# A minibinder against a Bacteroidota ketosteroid isomerase homolog

The target is a ketosteroid isomerase homolog from Bacteroidota, or possibly one domain of it.

Target sequence: MKKIIYTAKVLVILILSSISSYAQQFNGNRDDIDVILKNTAQFSAYVMASDYQGISNSYTADAKIFPNKSNILSGDSIIEYWTLPEGISTPYHKIRQEEITIVGNTAYDYGYYEGKTKHKDGRISTWAGKYVIVWKKVDADWKMYLDIWNSTPQQSLP

Starting minibinder: MTGREAFDELLEKYASNLDPEDVEILEDQMKEFLEEKGKDFDDELTEDEIEDFTDDFFYQLLAYRR

The predicted pose of the binder on its target:
């Protein structure tokens, strides 16, 4: 009788501990945050559609990207980076924000990404990592100004 | 062209900014690919073999890249 009750209490504690491992923080004007969230989802859609012009237009004219094991890229090098060889695509791409903070016309955004590459011979590879994006407000829109990322060794999310 | 010539051409065109350690790893992976096909870097490759080699080069280069 007591052993069964003790086992049930331990199980409940483990479940509650698992639930407490999640949090997102969005700090600032909600309309601005909603535009950034929409534009993030649109960026992933462009990546998955191989819409390289849509990807390029998601960045400010003076944007920089910081790919892993690469020089800082700007201008035409940004679209060149995202342009995949013929027969290679990204059938899955997702960004999961952990925190967004709006400060006037600038936003600070960090979180995680994951995706899949479909190779010309049909092999699928899976990748994941973490990012920081600095956004700038351009007219009534938000575009990526600085975009840095690198791989994580394991994608066991809390 | 040989496996060596194919590798050097692809590296120069598509991966010229890799550091020497990553070039060495990629080269070893491509040598292993050919060995599984019964060839090495000194062998002449047919047009179909160059296509397969090129596909594997991009697999190794892009498998884990955002």

All structures and effects described here come from computation, not from experiment.

## The binder's tail and third helix

Round 1 tests R65L, and predicted binding strength is far lower than for the parent, here the starting design. Arg65, in the binder's C-terminal tail, rests against target Tyr81 and forms a hydrogen bond to its backbone. With leucine, the complex cannot be modelled reliably. A shorter, purely hydrocarbon side chain has no way to make that bond, which may explain the loss.

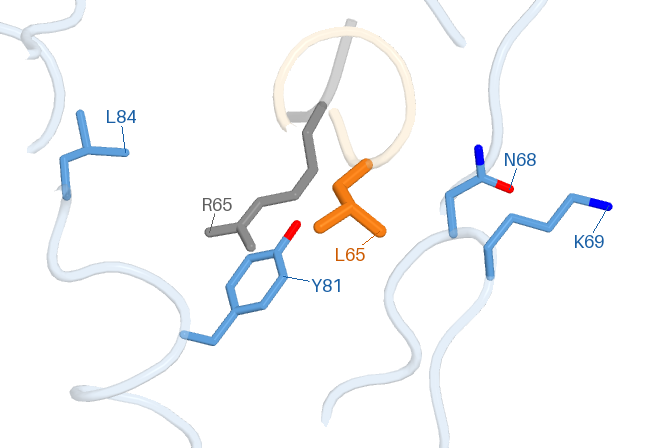
R65L near target Asn68, Lys69, Tyr81 and Leu84, with the old side chain in gray, the new one in orange and target residues in blue. Each close-up shows one of several predicted models, with close polar atoms joined by dashes; the text goes by what most predictions agree on, which may be fewer bonds.

Round 2 introduces D56E, and predicted affinity rises as a result. Asp56, on the binder's third helix, forms a salt bridge with target Arg123, and glutamate keeps it. The extra methylene may let the charges meet with better geometry. The only new contact is an unfavorable-looking approach of binder Asp55 to target Asp121, both negative. D56E joins the parent.

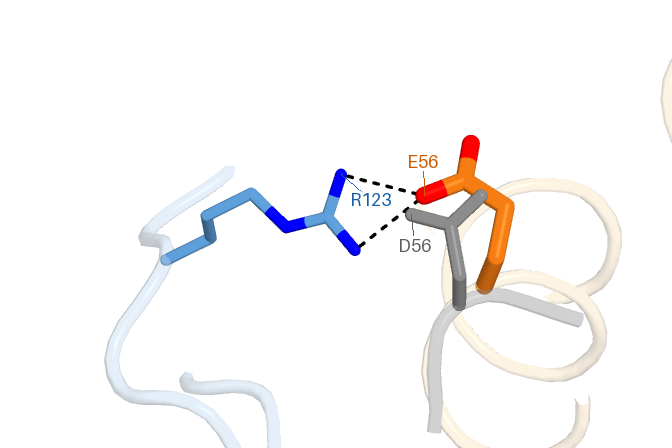
D56E beside target Arg123.

In round 3, D55N seems to hurt modelled binding. Asparagine removes the like-charge pairing and lies against target Asp121, which would ordinarily be welcome. Elsewhere, however, binder Leu62 trades target Pro85 for His119, and binder Ala63 and Arg65 lose their hydrogen bonds to the target, although binder Arg66 gains one. These shifts may outweigh any local relief. Asp55 stays.

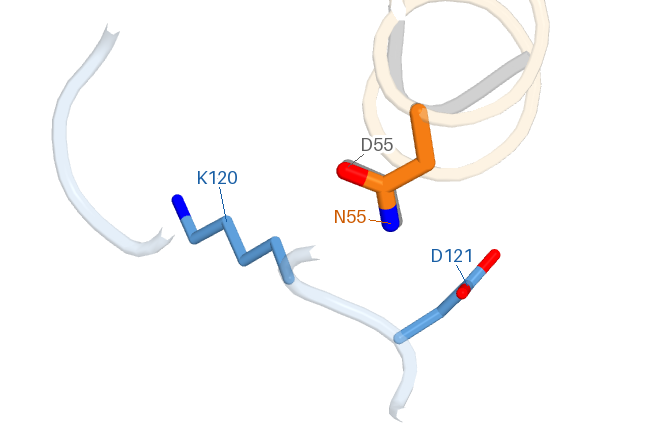
D55N with target Lys120 and Asp121.

Round 4 makes Y59H, whose predicted binding strength falls far below the parent's. Tyr59, also on the third helix, lies against target His119 and Arg123, and the histidine variant yields no dependable placement on the target. Tyrosine's broad ring is well suited to stacking with such flat side chains, and the smaller, more polar imidazole is probably a poor replacement.

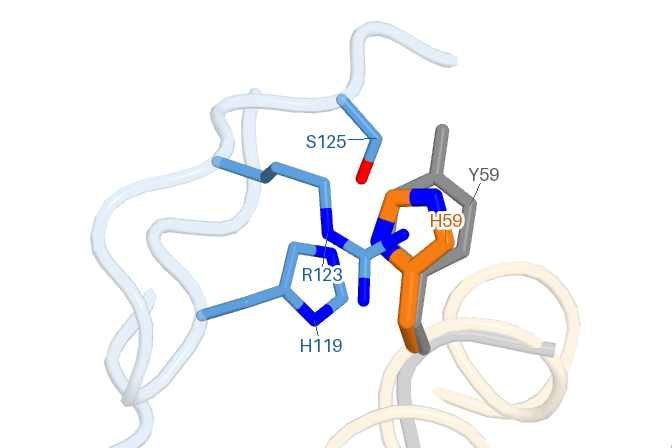
Y59H overlaid on the parent's pose, with target His119, Arg123 and Ser125.

## Around target Pro85 and Ser125

With Y14F in round 5, a great deal of predicted affinity is lost. Tyr14, on the binder's first helix, touches target Pro85, whereas phenylalanine makes no consistent contact with the target. Binder Leu62 also leaves Pro85, and the hydrogen bonds from binder Ala63 and Arg65 disappear. The residues differ only by a hydroxyl, so that group may help position the ring or its neighbors, though no target hydrogen bond is seen for it.

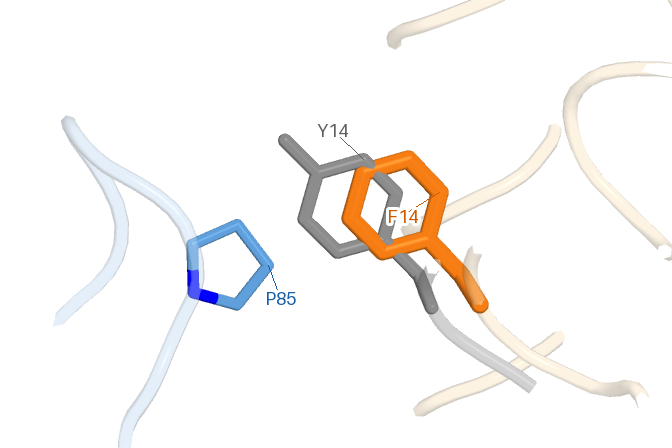
Y14F next to target Pro85.

The round 6 mutation, A63T, appears to hurt modelled binding severely. Ala63, at the start of the binder's tail, forms a backbone hydrogen bond to target Ser125. Threonine lies against that serine and bonds to it through its side chain. However, binder Leu62 moves from target Pro85 to His119, and binder Arg65 and Arg66 both lose hydrogen bonds to target Tyr81. The branched side chain may displace the tail, giving up several contacts for a local gain.

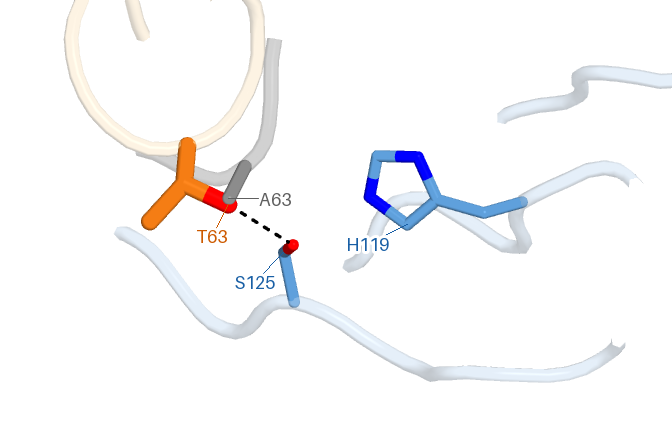
A63T with target His119 and Ser125.

## The target's Lys69 loop

Round 7 tests D22A, and predicted binding strength is higher than for the parent. Asp22, on the binder's second helix, touches target Lys69 and forms a salt bridge with it. Alanine keeps only the nonpolar contact, but new interactions appear: binder Asn17 forms a hydrogen bond to target Ser70, the backbones of binder Asp19 and target Lys69 pair, and binder Leu62 reaches target Leu84. The smaller residue plausibly lets the two loops settle together, which may be worth more than the ion pair. The parent now carries D56E and D22A.

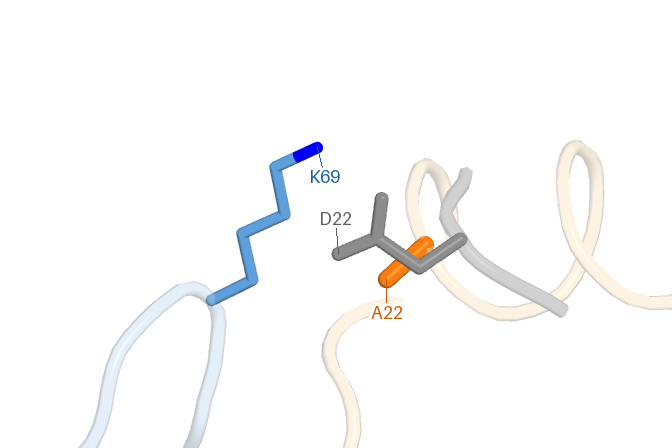
D22A beside target Lys69.

## The third helix against Ile88 and Arg123

F58N, in round 8, brings a large loss of predicted affinity. Binder Phe58 covers target Pro85 and Ile88. Asparagine still touches both, but a small polar amide is a poor partner for these hydrocarbon side chains and probably buries much less of them. Binder Ala63 and Arg65 also lose their hydrogen bonds, and a few new contacts, including binder Leu18 with target Lys69, evidently do not compensate.

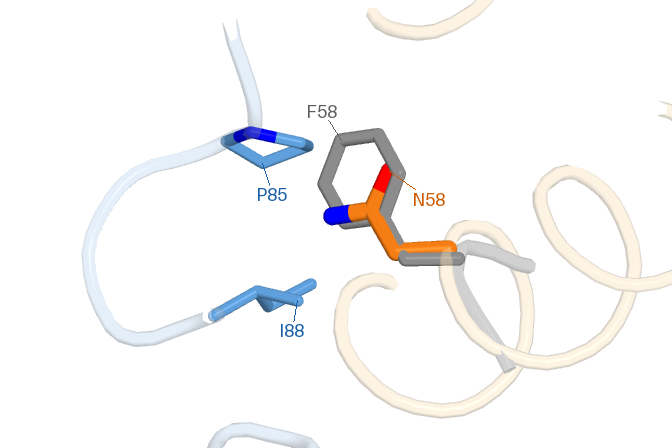
F58N with target Pro85 and Ile88.

In round 9, E56L seems to hurt modelled binding badly. The salt bridge from binder Glu56 to target Arg123 is gone, and leucine only grazes the arginine. Binder Arg65 also stops resting against target Tyr81. Together with round 2, this suggests that position 56 needs a negative charge, best delivered on the longer acidic side chain.

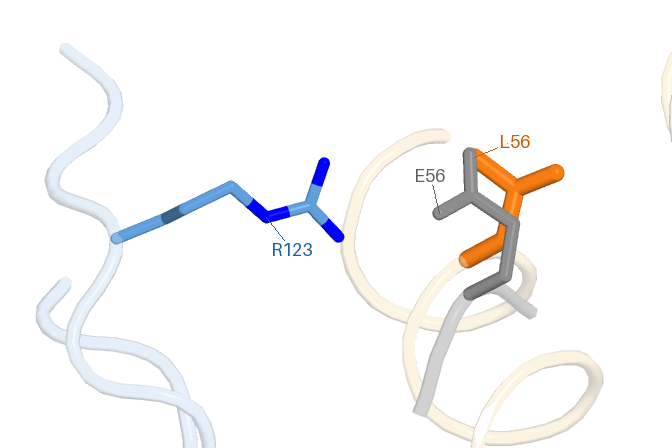
E56L beside target Arg123.

## The target's aromatic pocket

Round 10 makes R66N, for which predicted binding strength is lower than for the parent. Arg66, the binder's last residue, sits among target Trp82, Tyr113, Trp127 and Trp149 and forms a salt bridge with target Asp147. Its backbone also bonds to target Tyr81. Asparagine retains only the Trp127 contact and makes a backbone hydrogen bond to Tyr113 instead. It apparently lacks both the reach and the charge for a site where aromatic rings can surround a cation and an acid can pair with it.

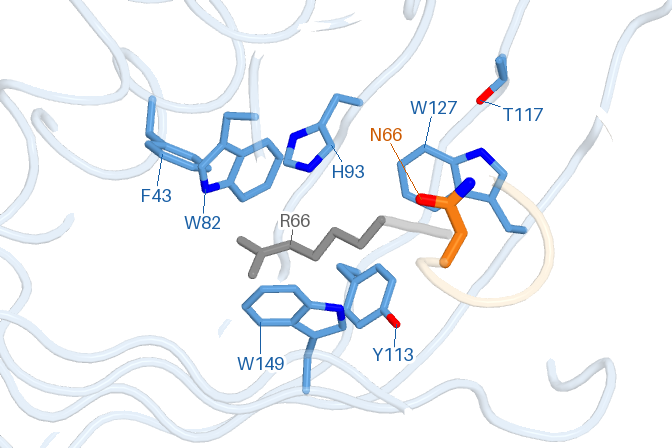
R66N among target Phe43, Trp82, His93, Tyr113, Thr117, Trp127 and Trp149.

Predicted affinity is also lost with R66H in round 11. Histidine makes the same reduced set of contacts as asparagine, and the binder shifts on the target. An aromatic ring thus does not appear sufficient for this pocket, since the short, mostly neutral histidine does not reproduce the salt bridge to target Asp147. Arg66 is kept.

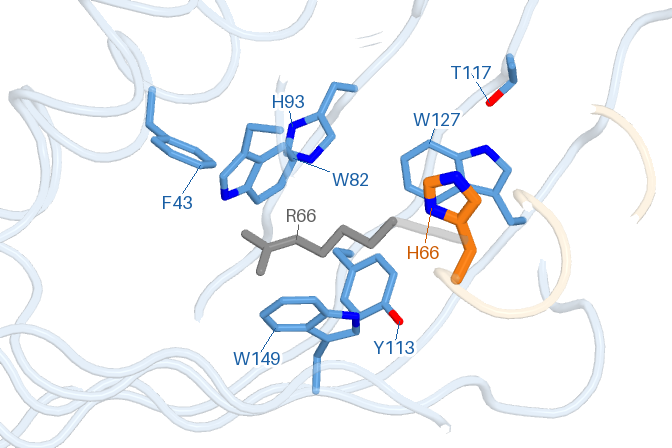
R66H among target Phe43, Trp82, His93, Tyr113, Thr117, Trp127 and Trp149.

## The binder's first loop and the His119 patch

L18G, in round 12, seems to hurt modelled binding. Binder Leu18 makes only glancing contact with target Lys69 and Ser70, as does glycine, so direct contacts explain little. The hydrogen bonds from binder Asn17 to target Ser70 and from binder Ala63 to target Ser125 are lost. Glycine may loosen the loop that presents Asn17.

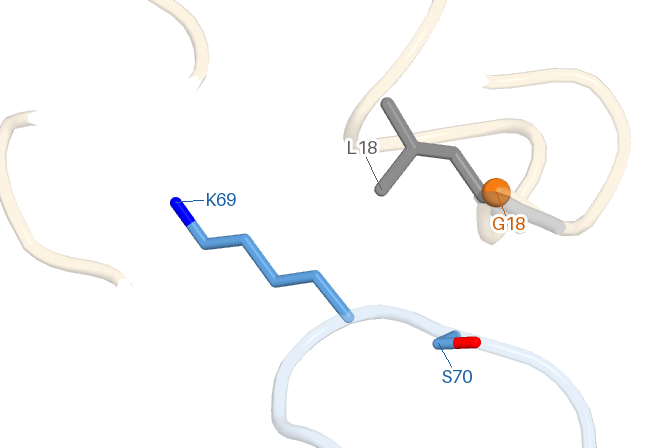
L18G near target Lys69 and Ser70.

Round 13 tests Y59M, and predicted binding strength is far below the parent's. Methionine still lies against target His119 and Arg123, as tyrosine does, while binder Ala63 and Arg66 lose backbone hydrogen bonds to target Ser125 and Tyr81, respectively. As with histidine, the likely shortcoming is the absence of a broad, rigid ring. Merely reaching the same neighbors seems insufficient.

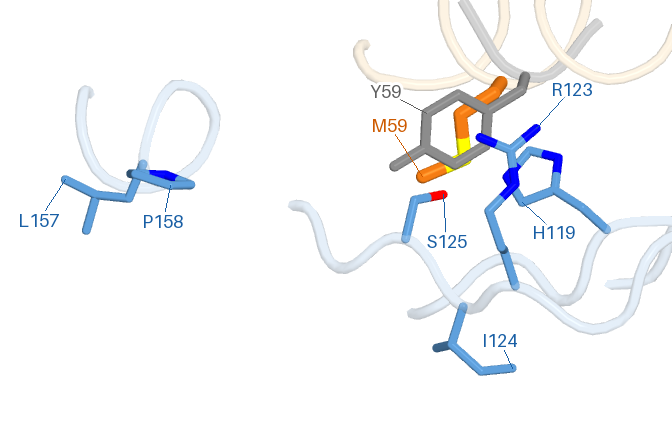
Y59M with target His119, Arg123, Ile124, Ser125, Leu157 and Pro158.

Round 14 combines D19K and R65K, and predicted affinity drops as a result. In the binder's first loop, Lys19 keeps the aspartate's contacts with target Lys69, extends to Ser70 and forms a hydrogen bond to Asn71. In the tail, Lys65 keeps the arginine's contacts with target Tyr81 and adds a backbone hydrogen bond to Trp127. Binder Asn17 now bonds to target Ser70 through its backbone instead of its side chain, and binder Leu62 loses target Leu84. These contacts do not readily explain the decline, and it cannot be assigned to either mutation. Neither is kept.

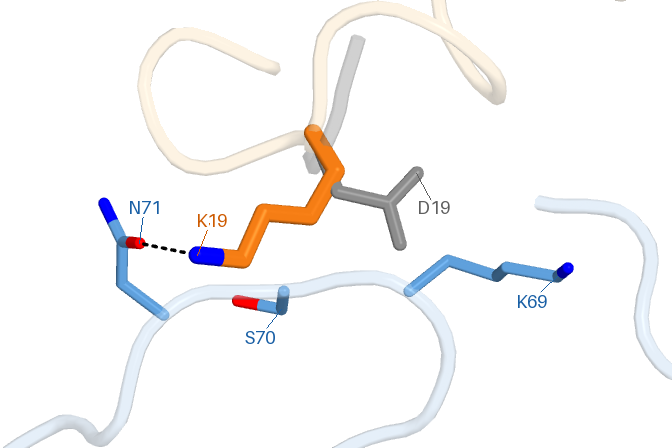
D19K with target Lys69, Ser70 and Asn71.

In round 15, Y59S appears to hurt modelled binding severely. Serine scarcely reaches target His119 and Arg123. The salt bridge from binder Glu56 to Arg123 is also lost, as is the contact of binder Leu62 with target Ile88, while binder Tyr64 picks up target Asn68 and Lys69. Histidine, methionine and serine all fall far short at position 59, consistent with a need for tyrosine's large aromatic face.

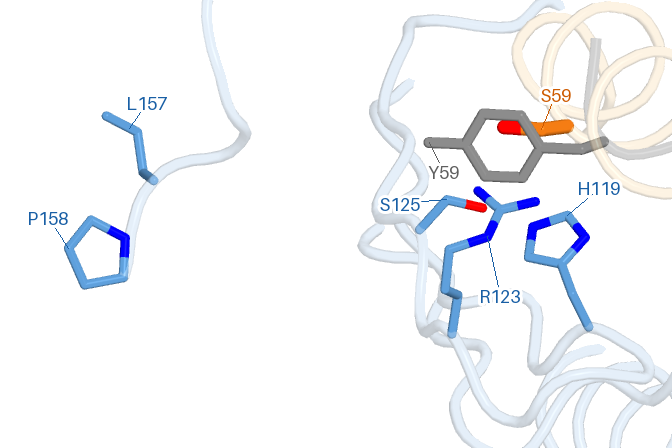
Y59S with target His119, Arg123, Ser125, Leu157 and Pro158.

## Near target Ser151

Round 16 pairs Q60K with Y64D, and predicted binding strength is higher than for the parent. Position 60, on the binder's third helix, makes no persistent target contact as either glutamine or lysine. In the tail, Tyr64 only brushes target Trp127, Ser151 and Gln155, whereas Asp64 forms a hydrogen bond to Ser151, whose hydroxyl suits a carboxylate. Binder Asn17 and Leu62 gain backbone hydrogen bonds to target Ser70 and Thr117, respectively, and the Trp127 contact passes from binder Arg66 to Arg65.

The new Ser151 bond may contribute, but neither mutation is tested alone, so the gain belongs to the pair and both are kept. The bond from binder Ala63 to target Ser125 is lost here too, which suggests it is dispensable.

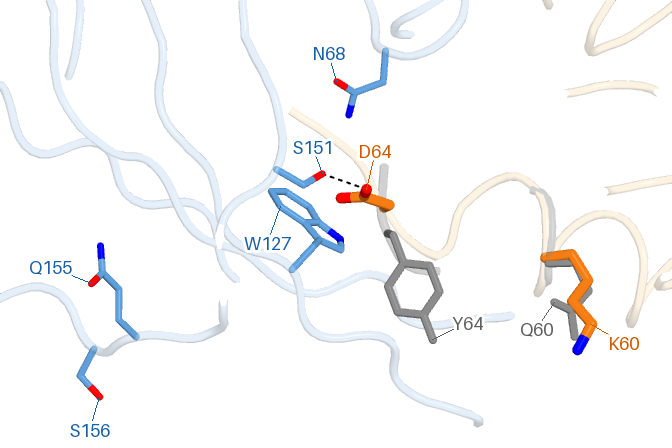
Y64D and Q60K, with target Asn68, Trp127, Ser151, Gln155 and Ser156.

## The resulting complex

The best design is that of round 16, carrying D22A, D56E, Q60K and Y64D. It is predicted to bind far better than the starting design, and its interface is modelled with confidence.

Final sequence: MTGREAFDELLEKYASNLDPEAVEILEDQMKEFLEEKGKDFDDELTEDEIEDFTDEFFYKLLADRR

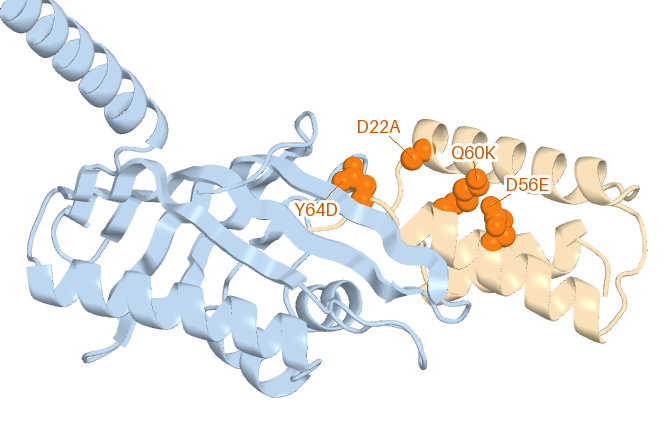
The whole final complex, with the target in pale blue, the binder in pale orange and side chains that differ from the start as orange spheres.

## What the target wants from a binder

The predictions favor an interface carried by the binder's third helix and tail. Tyr59 supplies a broad ring against target His119 and Arg123, and Glu56 a long acidic partner for Arg123. Phe58 and Leu62 cover target Pro85 and Ile88 with hydrophobic side chains, supported at Pro85 by binder Tyr14, whose hydroxyl appears to matter. Arg65 provides a long hydrogen-bond donor for the backbone of target Tyr81, and Arg66 a cation that passes among the aromatic rings to target Asp147.

At the target's Lys69 loop, the predictions favor alanine over aspartate at binder position 22, with hydrogen bonds from binder Asn17 and the Asp19 backbone. They favor Asp64 beside target Ser151, though only as tested together with Lys60.

They disfavor replacing the binder's aromatic residues at 14, 58 and 59, removing the charge at 55, 56, 65 or 66, placing a branched threonine at 63 and putting glycine at 18. An added hydrogen bond or a relieved charge repulsion does not ensure better predicted binding when neighboring contacts are disturbed.